# Nanobody mutations against a Pseudoalteromonas DUF4844 protein

A lysine projecting from a helix marked the binding site on the target, a DUF4844 domain-containing protein from Pseudoalteromonas. It offered a nanobody both a charged tip and a hydrocarbon stem.

Target sequence: MYDPLEDIIDQKLDVSDETVRSLISLSKGDLFSDLPGEIPGEKEMLIEHFQTVIDAIIQGIVANPSKLWVFTIIQTALIEIDGEDTETKEHFGDHIEMIMDVLSIESSDGLLGHYL

Starting nanobody: QVQLQESGGGLVQAGGSLRLSCAASGSISNFSFWDWDRQAPGKQRELVATIIKNGNAVYADSVKGRFTISRDNAKNTVYLQMNSLKPEDTAVYYCNAYKRPPGGTNKDYWGQGTQVTVSS

Predicted starting complex, target first:
Amino acid sequence: MYDPLEDIIDQKLDVSDETVRSLISLSKGDLFSDLPGEIPGEKEMLIEHFQTVIDAIIQGIVANPSKLWVFTIIQTALIEIDGEDTETKEHFGDHIEMIMDVLSIESSDGLLGHYL
Amino acid sequence: QVQLQESGGGLVQAGGSLRLSCAASGSISNFSFWDWDRQAPGKQRELVATIIKNGNAVYADSVKGRFTISRDNAKNTVYLQMNSLKPEDTAVYYCNAYKRPPGGTNKDYWGQGTQVTVSS
């Protein structure tokens, strides 16, 4: 069975106190504010999946400064939203890219493209 | 609903120490983050220190090595130990606690602030 994590080119991440503070700040933001809100409960579902991901990253990133490790966590959420429509996936992907920006990860090496 | 009350501020000479306390009216054990922020007159509010649910702490560069954040869940209290104080540390210090309700919007809880004045 193909696992897109196998294509990830691992990268040691430069994790500082500022990196962790930036992740915390992102997690406190007004998540999915651009989502139209026409489907009851959809925004809350996306927030919950995103919060699960970013909390795990915040708690573990100092001990696991690895691109592969980060995407192992992100993949669990991507699987959960795989059945959602295109607009929903796009908004979720945009927020995952904010995590990548904080961690200075330039590419998901096809992982986001596989699920989103 | 949780209320936060800061205490321990005051006037201190440069090089001195203060310990700030942030007492919560209820359990803090399931909160995600606890912060100390500060704001000097005419300046933007600055994040000083954060303690994460797992006990790890992060600091602003300007205070790292001098300040220590800690948490006592039994007392529902978060502390900021401030050593080697400088006039530049003069500010109102605010406690903030952050909780994530399931499937909903995050909630911030803020204290009223405590003044710290460091004289040269």

Residues are numbered sequentially along each chain, not by an antibody scheme. In the starting complex, that lysine, Lys28, formed a salt bridge with binder Asp35 and lay against binder Phe33 and Tyr98. CDR2 reached from target Asp17 and Arg21 to Ile58 and Gln59, while CDR3 met target Ser27, Gln51 and Asp55.

Nothing was tested at the bench: all structures and binding effects were computed. A script chose the mutations, and each trial was compared with the baseline, the best design up to that point.

## Trial 1

Together, p.Phe33Gln in CDR1 and p.Gly103Lys in CDR3 were predicted to impair binding severely. Phe33 had rested against target Ile24, Lys28 and Ile58, whereas Gly103 only grazed target Glu44. The variant could not be placed reliably. Polar glutamine may have suited that largely nonpolar patch poorly, but its effect was not isolated.

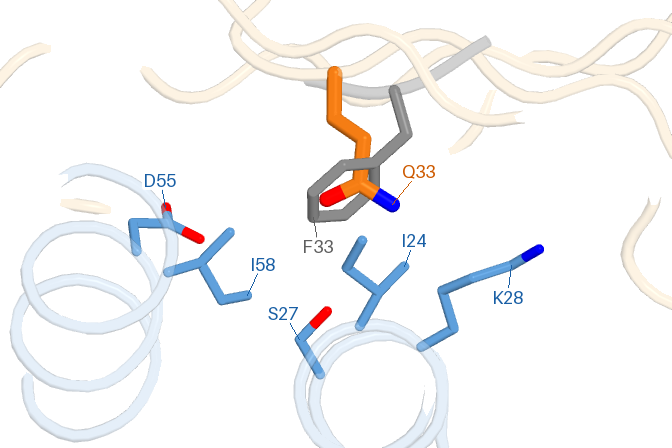
The p.Phe33Gln site, with the old side chain gray, the new one orange and target residues, including Ile24, Lys28 and Ile58, blue. Throughout, dashed lines are the polar contacts of just the one model drawn; a bond that most other predictions lack is treated as absent in the text.

## Trial 2

The CDR3 mutation p.Tyr98Trp was predicted to improve binding, and it entered the baseline. Both rings lay against target Lys28, but the broader indole may have covered the lysine stem better. Hydrogen bonds appeared from the binder Gly103 backbone to target Gln51 and from binder Asn106 to the Lys28 backbone, although binder Arg100 lost its bond to the target Ser27 backbone.

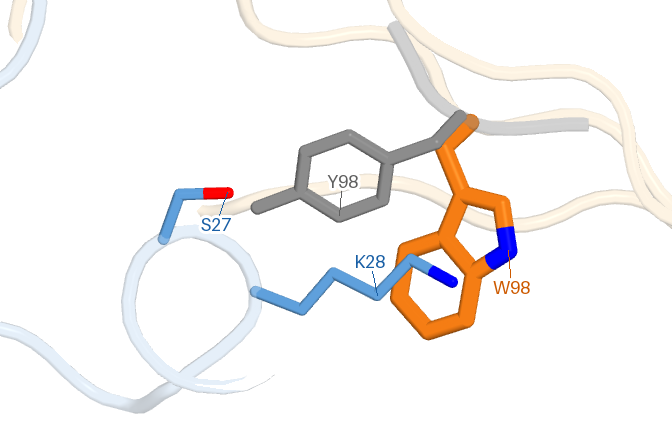
The p.Tyr98Trp mutation beside target Ser27 and Lys28.

## Trial 3

A variant with p.Tyr59Ala in CDR2 and p.Arg100Ser in CDR3 greatly underperformed in silico. The Tyr59 backbone had hydrogen-bonded to target Asp17 and Arg21, and Arg100 had bonded to target Ser27 and paired with Asp55. Shortening both side chains left no dependable pose, so the cost could not be divided between them.

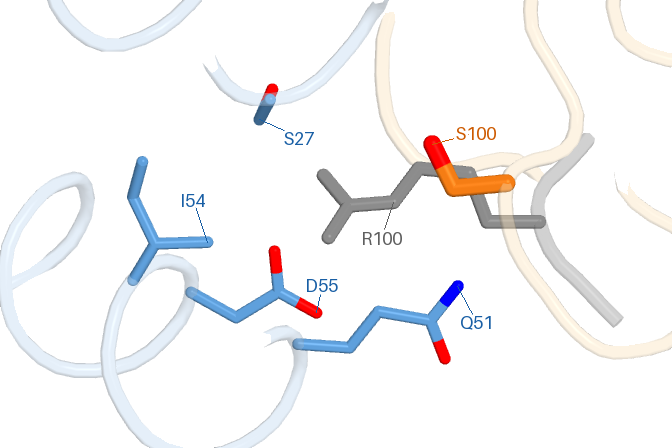
The p.Arg100Ser mutation near target Ser27, Gln51 and Asp55, with the variant laid onto the earlier pose.

## Trial 4

Predicted binding was essentially unchanged by p.Gly103Pro, which was not kept. The glycine backbone bond to target Gln51 gave way to contact between the proline and target Glu44. Binder Arg100 lost its salt bridge to target Asp55 but reached Leu31 and the backbones of Ser27 and Gly29, so gains and losses may have cancelled.

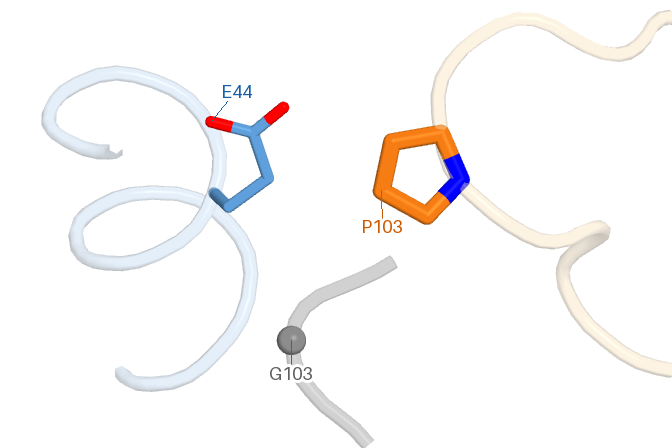
The p.Gly103Pro mutation beside target Glu44, with the old binder laid onto the new pose.

## Trial 5

Combining p.Asn54Met in CDR2 with p.Arg100Lys was predicted to destabilize the complex. Asn54 had hydrogen-bonded to the backbone of target Gln59, a residue that methionine merely brushed. Lys100 kept the positive charge but lay against target Gln51 and Thr52, without arginine's links to Ser27 and Asp55. The binder also shifted, and either mutation could have been responsible.

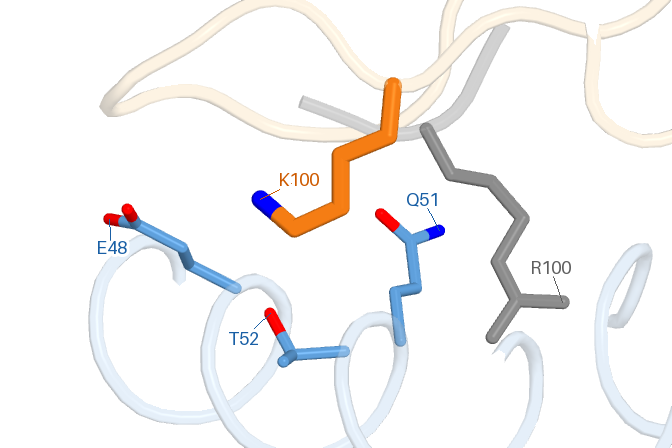
The p.Arg100Lys mutation near target Glu48, Gln51 and Thr52, with the old binder superposed on the new pose.

## Trial 6

With p.Asn54Gln and p.Gly103Met, the nanobody was expected to be a weaker binder. The longer amide at 54 scarcely reached target Gln59, and Met103 exchanged the backbone bond to target Gln51 for a glancing contact with Glu48. In a shifted pose, binder Phe33 and Ile52 both left target Ile58, a loss of nonpolar contact that may have contributed.

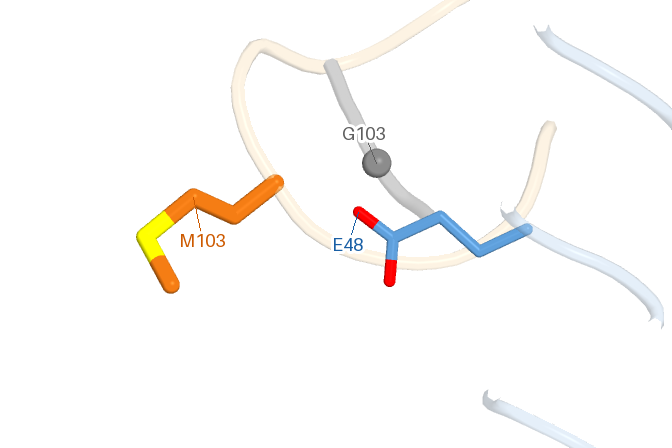
The p.Gly103Met mutation near target Glu48, with the old binder laid onto the new pose.

## Trial 7

In CDR2, p.Val58Ile was predicted to diminish binding sharply. Isoleucine met the same target residues as valine: Asp17, Val20 and Arg21. However, Asp17 lost its bond to the binder Tyr59 backbone and its packing with framework Lys64, and binder Gly103 released target Gln51. The extra carbon may have crowded an already snug site.

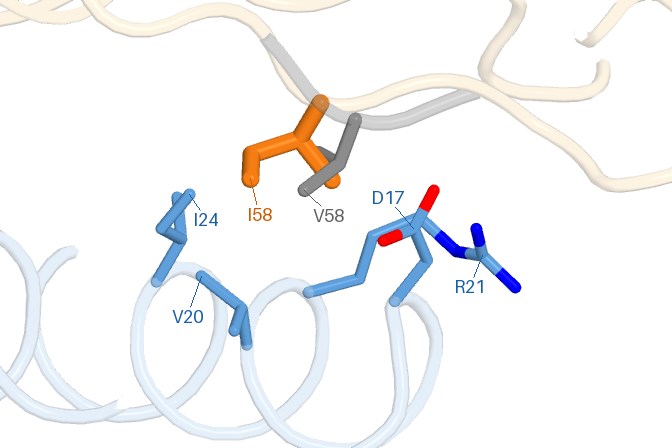
The p.Val58Ile mutation among target Asp17, Val20, Arg21 and Ile24.

## Trial 8

The pairing of p.Ile52Phe in CDR2 with p.Arg100Lys was predicted to destabilize the complex greatly. Ile52 had leaned on target Ile58 and Gln59, and Arg100 had engaged target Ser27 and Asp55. No trustworthy pose emerged. The ring may have been too bulky, though it was never tried without the lysine.

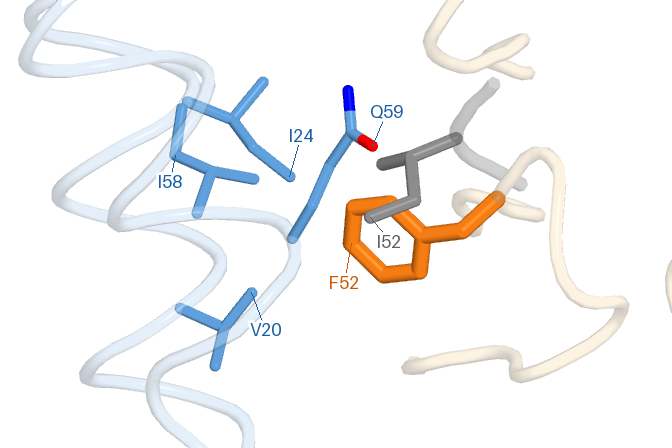
The p.Ile52Phe mutation near target Val20, Ile24, Ile58 and Gln59.

## Trial 9

On its own, p.Asn54Gly underperformed the baseline in silico. Asparagine had rested against target Gln59 and bonded to its backbone, while glycine made no lasting contact. Binder Gly103 also lost its bond to target Gln51. The result suggested that a side chain reaching Gln59 was useful here.

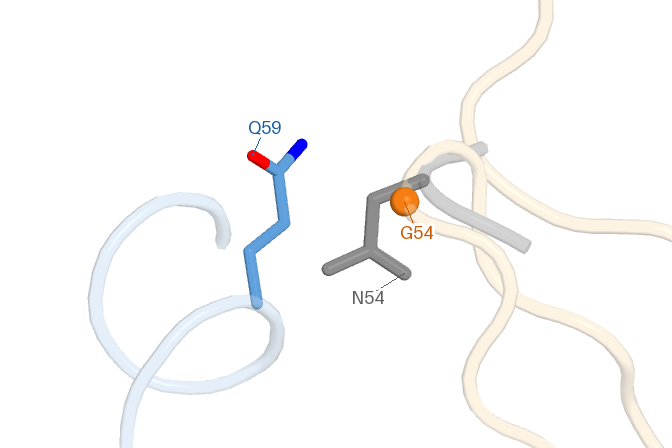
The p.Asn54Gly mutation beside target Gln59.

## Trial 10

The CDR3 mutations p.Arg100Thr and p.Gly103Met left predicted binding about level and were not retained. Thr100 touched target Asp55 without arginine's salt bridge or Ser27 bond, and Met103 skimmed target Glu48 instead of bonding to Gln51. The pose moved, letting binder Ser32 hydrogen-bond to target Asp55 and Gln59, which perhaps compensated.

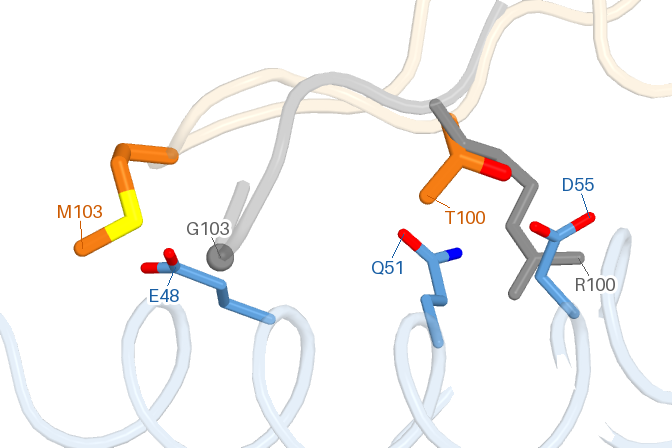
The p.Arg100Thr and p.Gly103Met mutations near target Glu48, Gln51 and Asp55, with the old binder superposed on the new pose.

## Trial 11

Introducing p.Asp35Glu in CDR1 with p.Asn54Gln was predicted to impair binding. Each side chain grew by a methylene. Glu35 preserved the salt bridge to target Lys28, and Gln54 stayed against target Gln59, now bonding through its own backbone. Binder Gly103 and Asn106 lost their bonds to target Gln51 and Lys28, so added length at either site may have disturbed the wider fit.

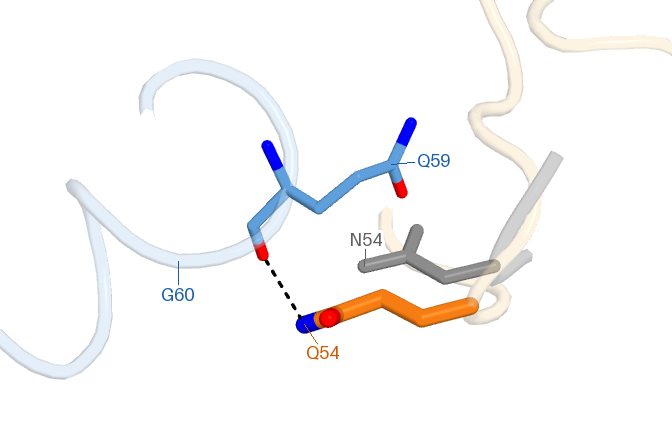
The p.Asn54Gln mutation beside target Gln59 and Gly60.

## Trial 12

The combination of p.Ser32Lys in CDR1 and p.Asn54Glu was predicted to boost binding, and both joined the baseline. Ser32 had lacked a stable partner, whereas lysine hydrogen-bonded to target Gln51 and formed a salt bridge with Asp55. Glu54 still touched target Gln59, without the former backbone bond. Binder Arg100 gave up Asp55 and bonded to the backbones of target Ser27 and Gly29. The new charge pair plausibly helped, but neither mutation was tested alone.

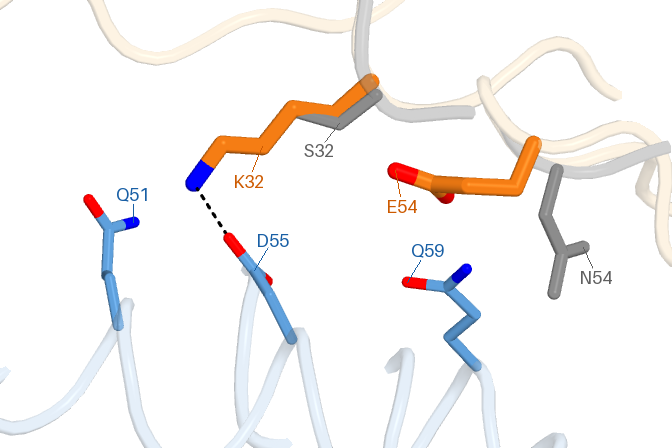
The p.Ser32Lys and p.Asn54Glu mutations with target Gln51, Asp55 and Gln59.

## Trial 13

The p.Tyr59Lys variant was expected to be a much weaker binder. The backbone at 59 kept its bond to target Arg21 but lost the one to Asp17, which also lost its packing with binder Lys64. Although tyrosine had bonded through its main chain, its ring may have held this stretch in position.

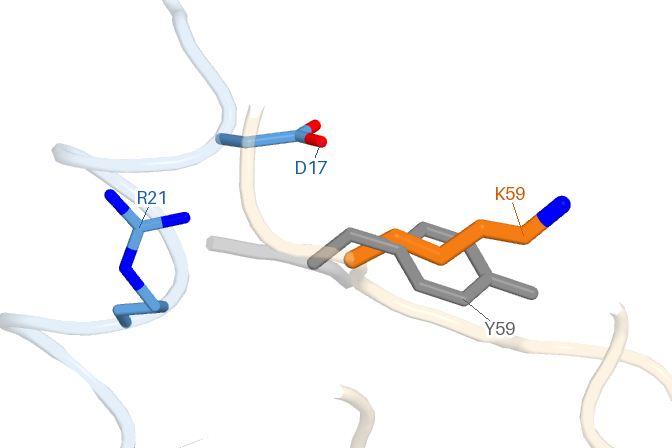
The p.Tyr59Lys mutation near target Asp17 and Arg21.

## Trial 14

Making p.Asn56Ser in CDR2 alongside p.Arg100Tyr was predicted to diminish binding greatly. Asn56 had bonded to the target Gln59 backbone, while serine found no consistent partner. Tyr100 remained against target Gln51 but lacked arginine's contact with Leu31 and its bonds to the Ser27 and Gly29 backbones. A phenol offers fewer hydrogen-bond donors than a guanidinium group, which may explain part of the joint loss.

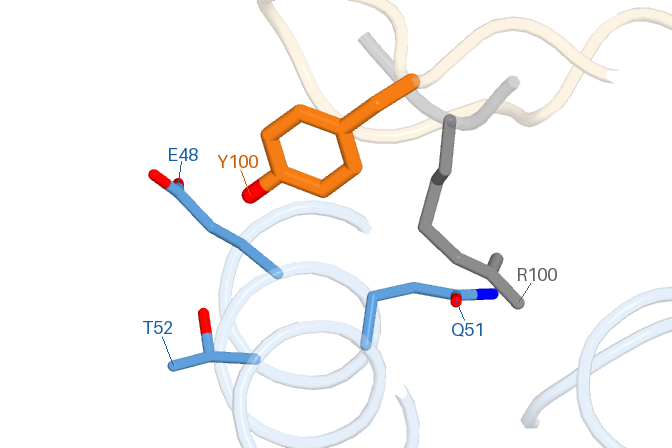
The p.Arg100Tyr mutation near target Glu48, Gln51 and Thr52, with the old binder laid onto the new pose.

## Trial 15

Carrying p.Lys32Gly and p.Glu54Val, the nanobody underperformed in silico by a wide margin. Its position on the target was too uncertain to read new contacts. Glycine removed the amine that had engaged target Gln51 and Asp55, and valine put a short, branched side chain where glutamate had met target Gln59. Either change could have mattered.

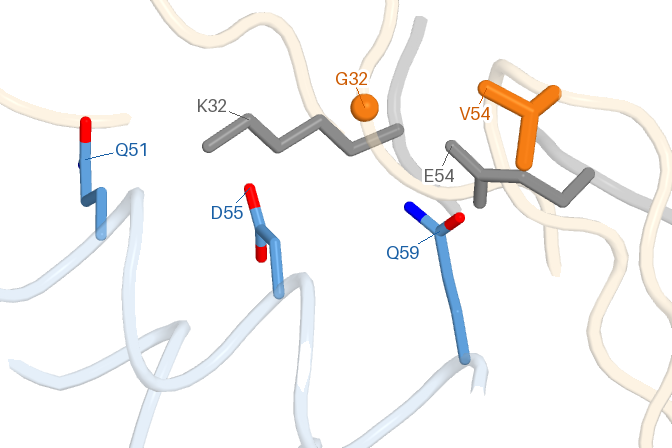
The p.Lys32Gly and p.Glu54Val mutations with target Gln51, Asp55 and Gln59.

## Trial 16

Jointly, p.Phe33Tyr and p.Asn56Leu were predicted to stabilize the complex, and both were carried forward. Tyr33 preserved the ring's contacts with target Ile24, Ser27 and Lys28 and added a hydrogen bond to Ser27. Leu56 traded the bond to the target Gln59 backbone for faint contacts with nonpolar Val20, Ile58 and Val62. Target Gln51 also gained packing with binder Lys32 and a bond from binder Arg100. The hydroxyl, the leucine or both may have supplied the benefit.

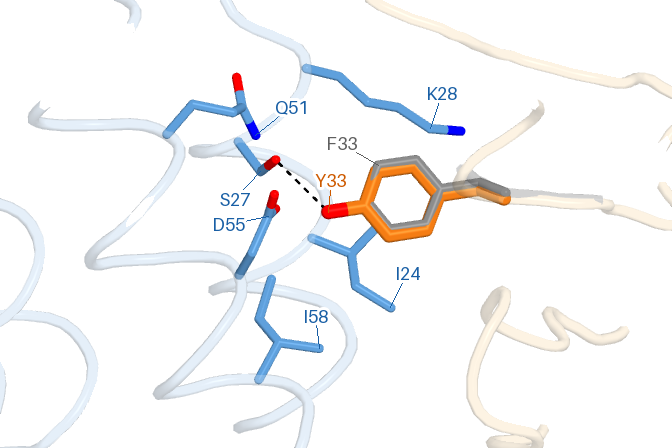
The p.Phe33Tyr mutation among target residues including Ile24, Ser27 and Lys28.

## Trial 17

The mutations p.Asp35Gln and p.Trp98Asp were predicted to impair binding heavily. Neutral Gln35 lost the salt bridge and only grazed target Ile24 and Lys28. Asp98 touched Lys28, as tryptophan had, but did not restore the charge pair. Binder Tyr33 also exchanged target Ser27 for Asp55 and Ile58. An acid at 98 apparently could not replace the combination of an acid at 35 and a neighboring ring.

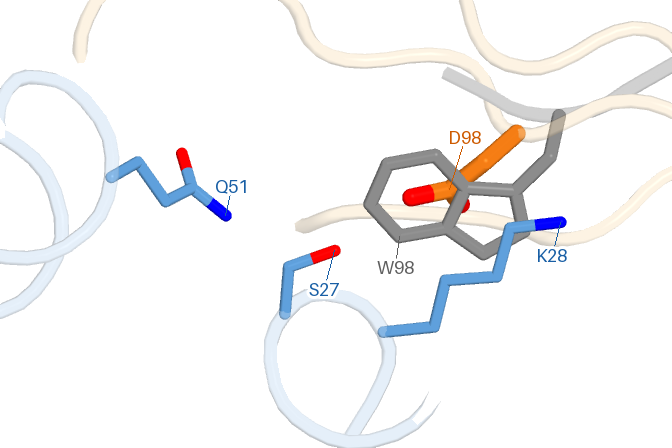
The p.Trp98Asp mutation near target Ser27, Lys28 and Gln51.

## The resulting design

The best design came from trial 16 and carried p.Ser32Lys, p.Phe33Tyr, p.Asn54Glu, p.Asn56Leu and p.Tyr98Trp. It far outperformed the starting nanobody in silico, and its interface was modelled with confidence.

Final sequence: QVQLQESGGGLVQAGGSLRLSCAASGSISNFKYWDWDRQAPGKQRELVATIIKEGLAVYADSVKGRFTISRDNAKNTVYLQMNSLKPEDTAVYYCNAWKRPPGGTNKDYWGQGTQVTVSS

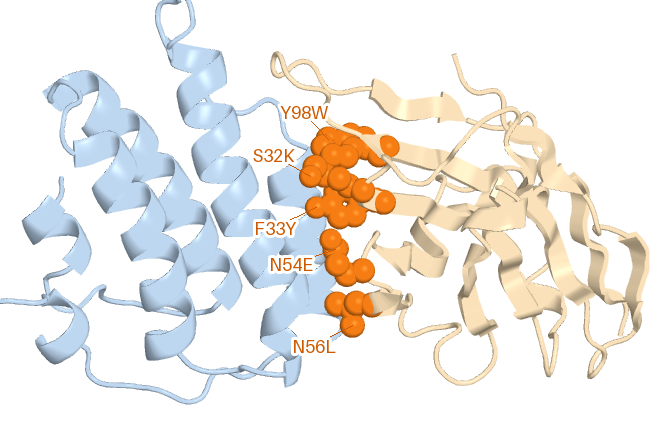
The final complex, with the target pale blue, the binder pale orange and side chains that differ from the start as orange spheres.

## What this target wants from a binder

The predictions favored surrounding target Lys28 with a short acid at binder position 35 and aromatic rings at 33 and 98. Tryptophan at 98 was the only gain isolated by a single mutation. They also favored long, basic side chains with separate roles: binder Lys32 for target Gln51 and Asp55, and binder Arg100 for the target backbone at Ser27 and Gly29.

In CDR2, the preferred arrangement placed Ile52 against target Ile58, Glu54 against target Gln59 and Leu56 near the adjoining nonpolar surface. Binder Val58 and Tyr59, with framework Leu47 and Lys64, covered the target helix around Asp17 and Arg21.

The clearest changes to avoid were isoleucine at 58, lysine at 59 and, less severely, glycine at 54, each predicted to weaken binding alone. Paired mutations also argued, less directly, against removing the rings or acid around target Lys28, enlarging binder Ile52 or stripping away Lys32. Variants that replaced binder Arg100 or Gly103 at best matched the baseline in silico.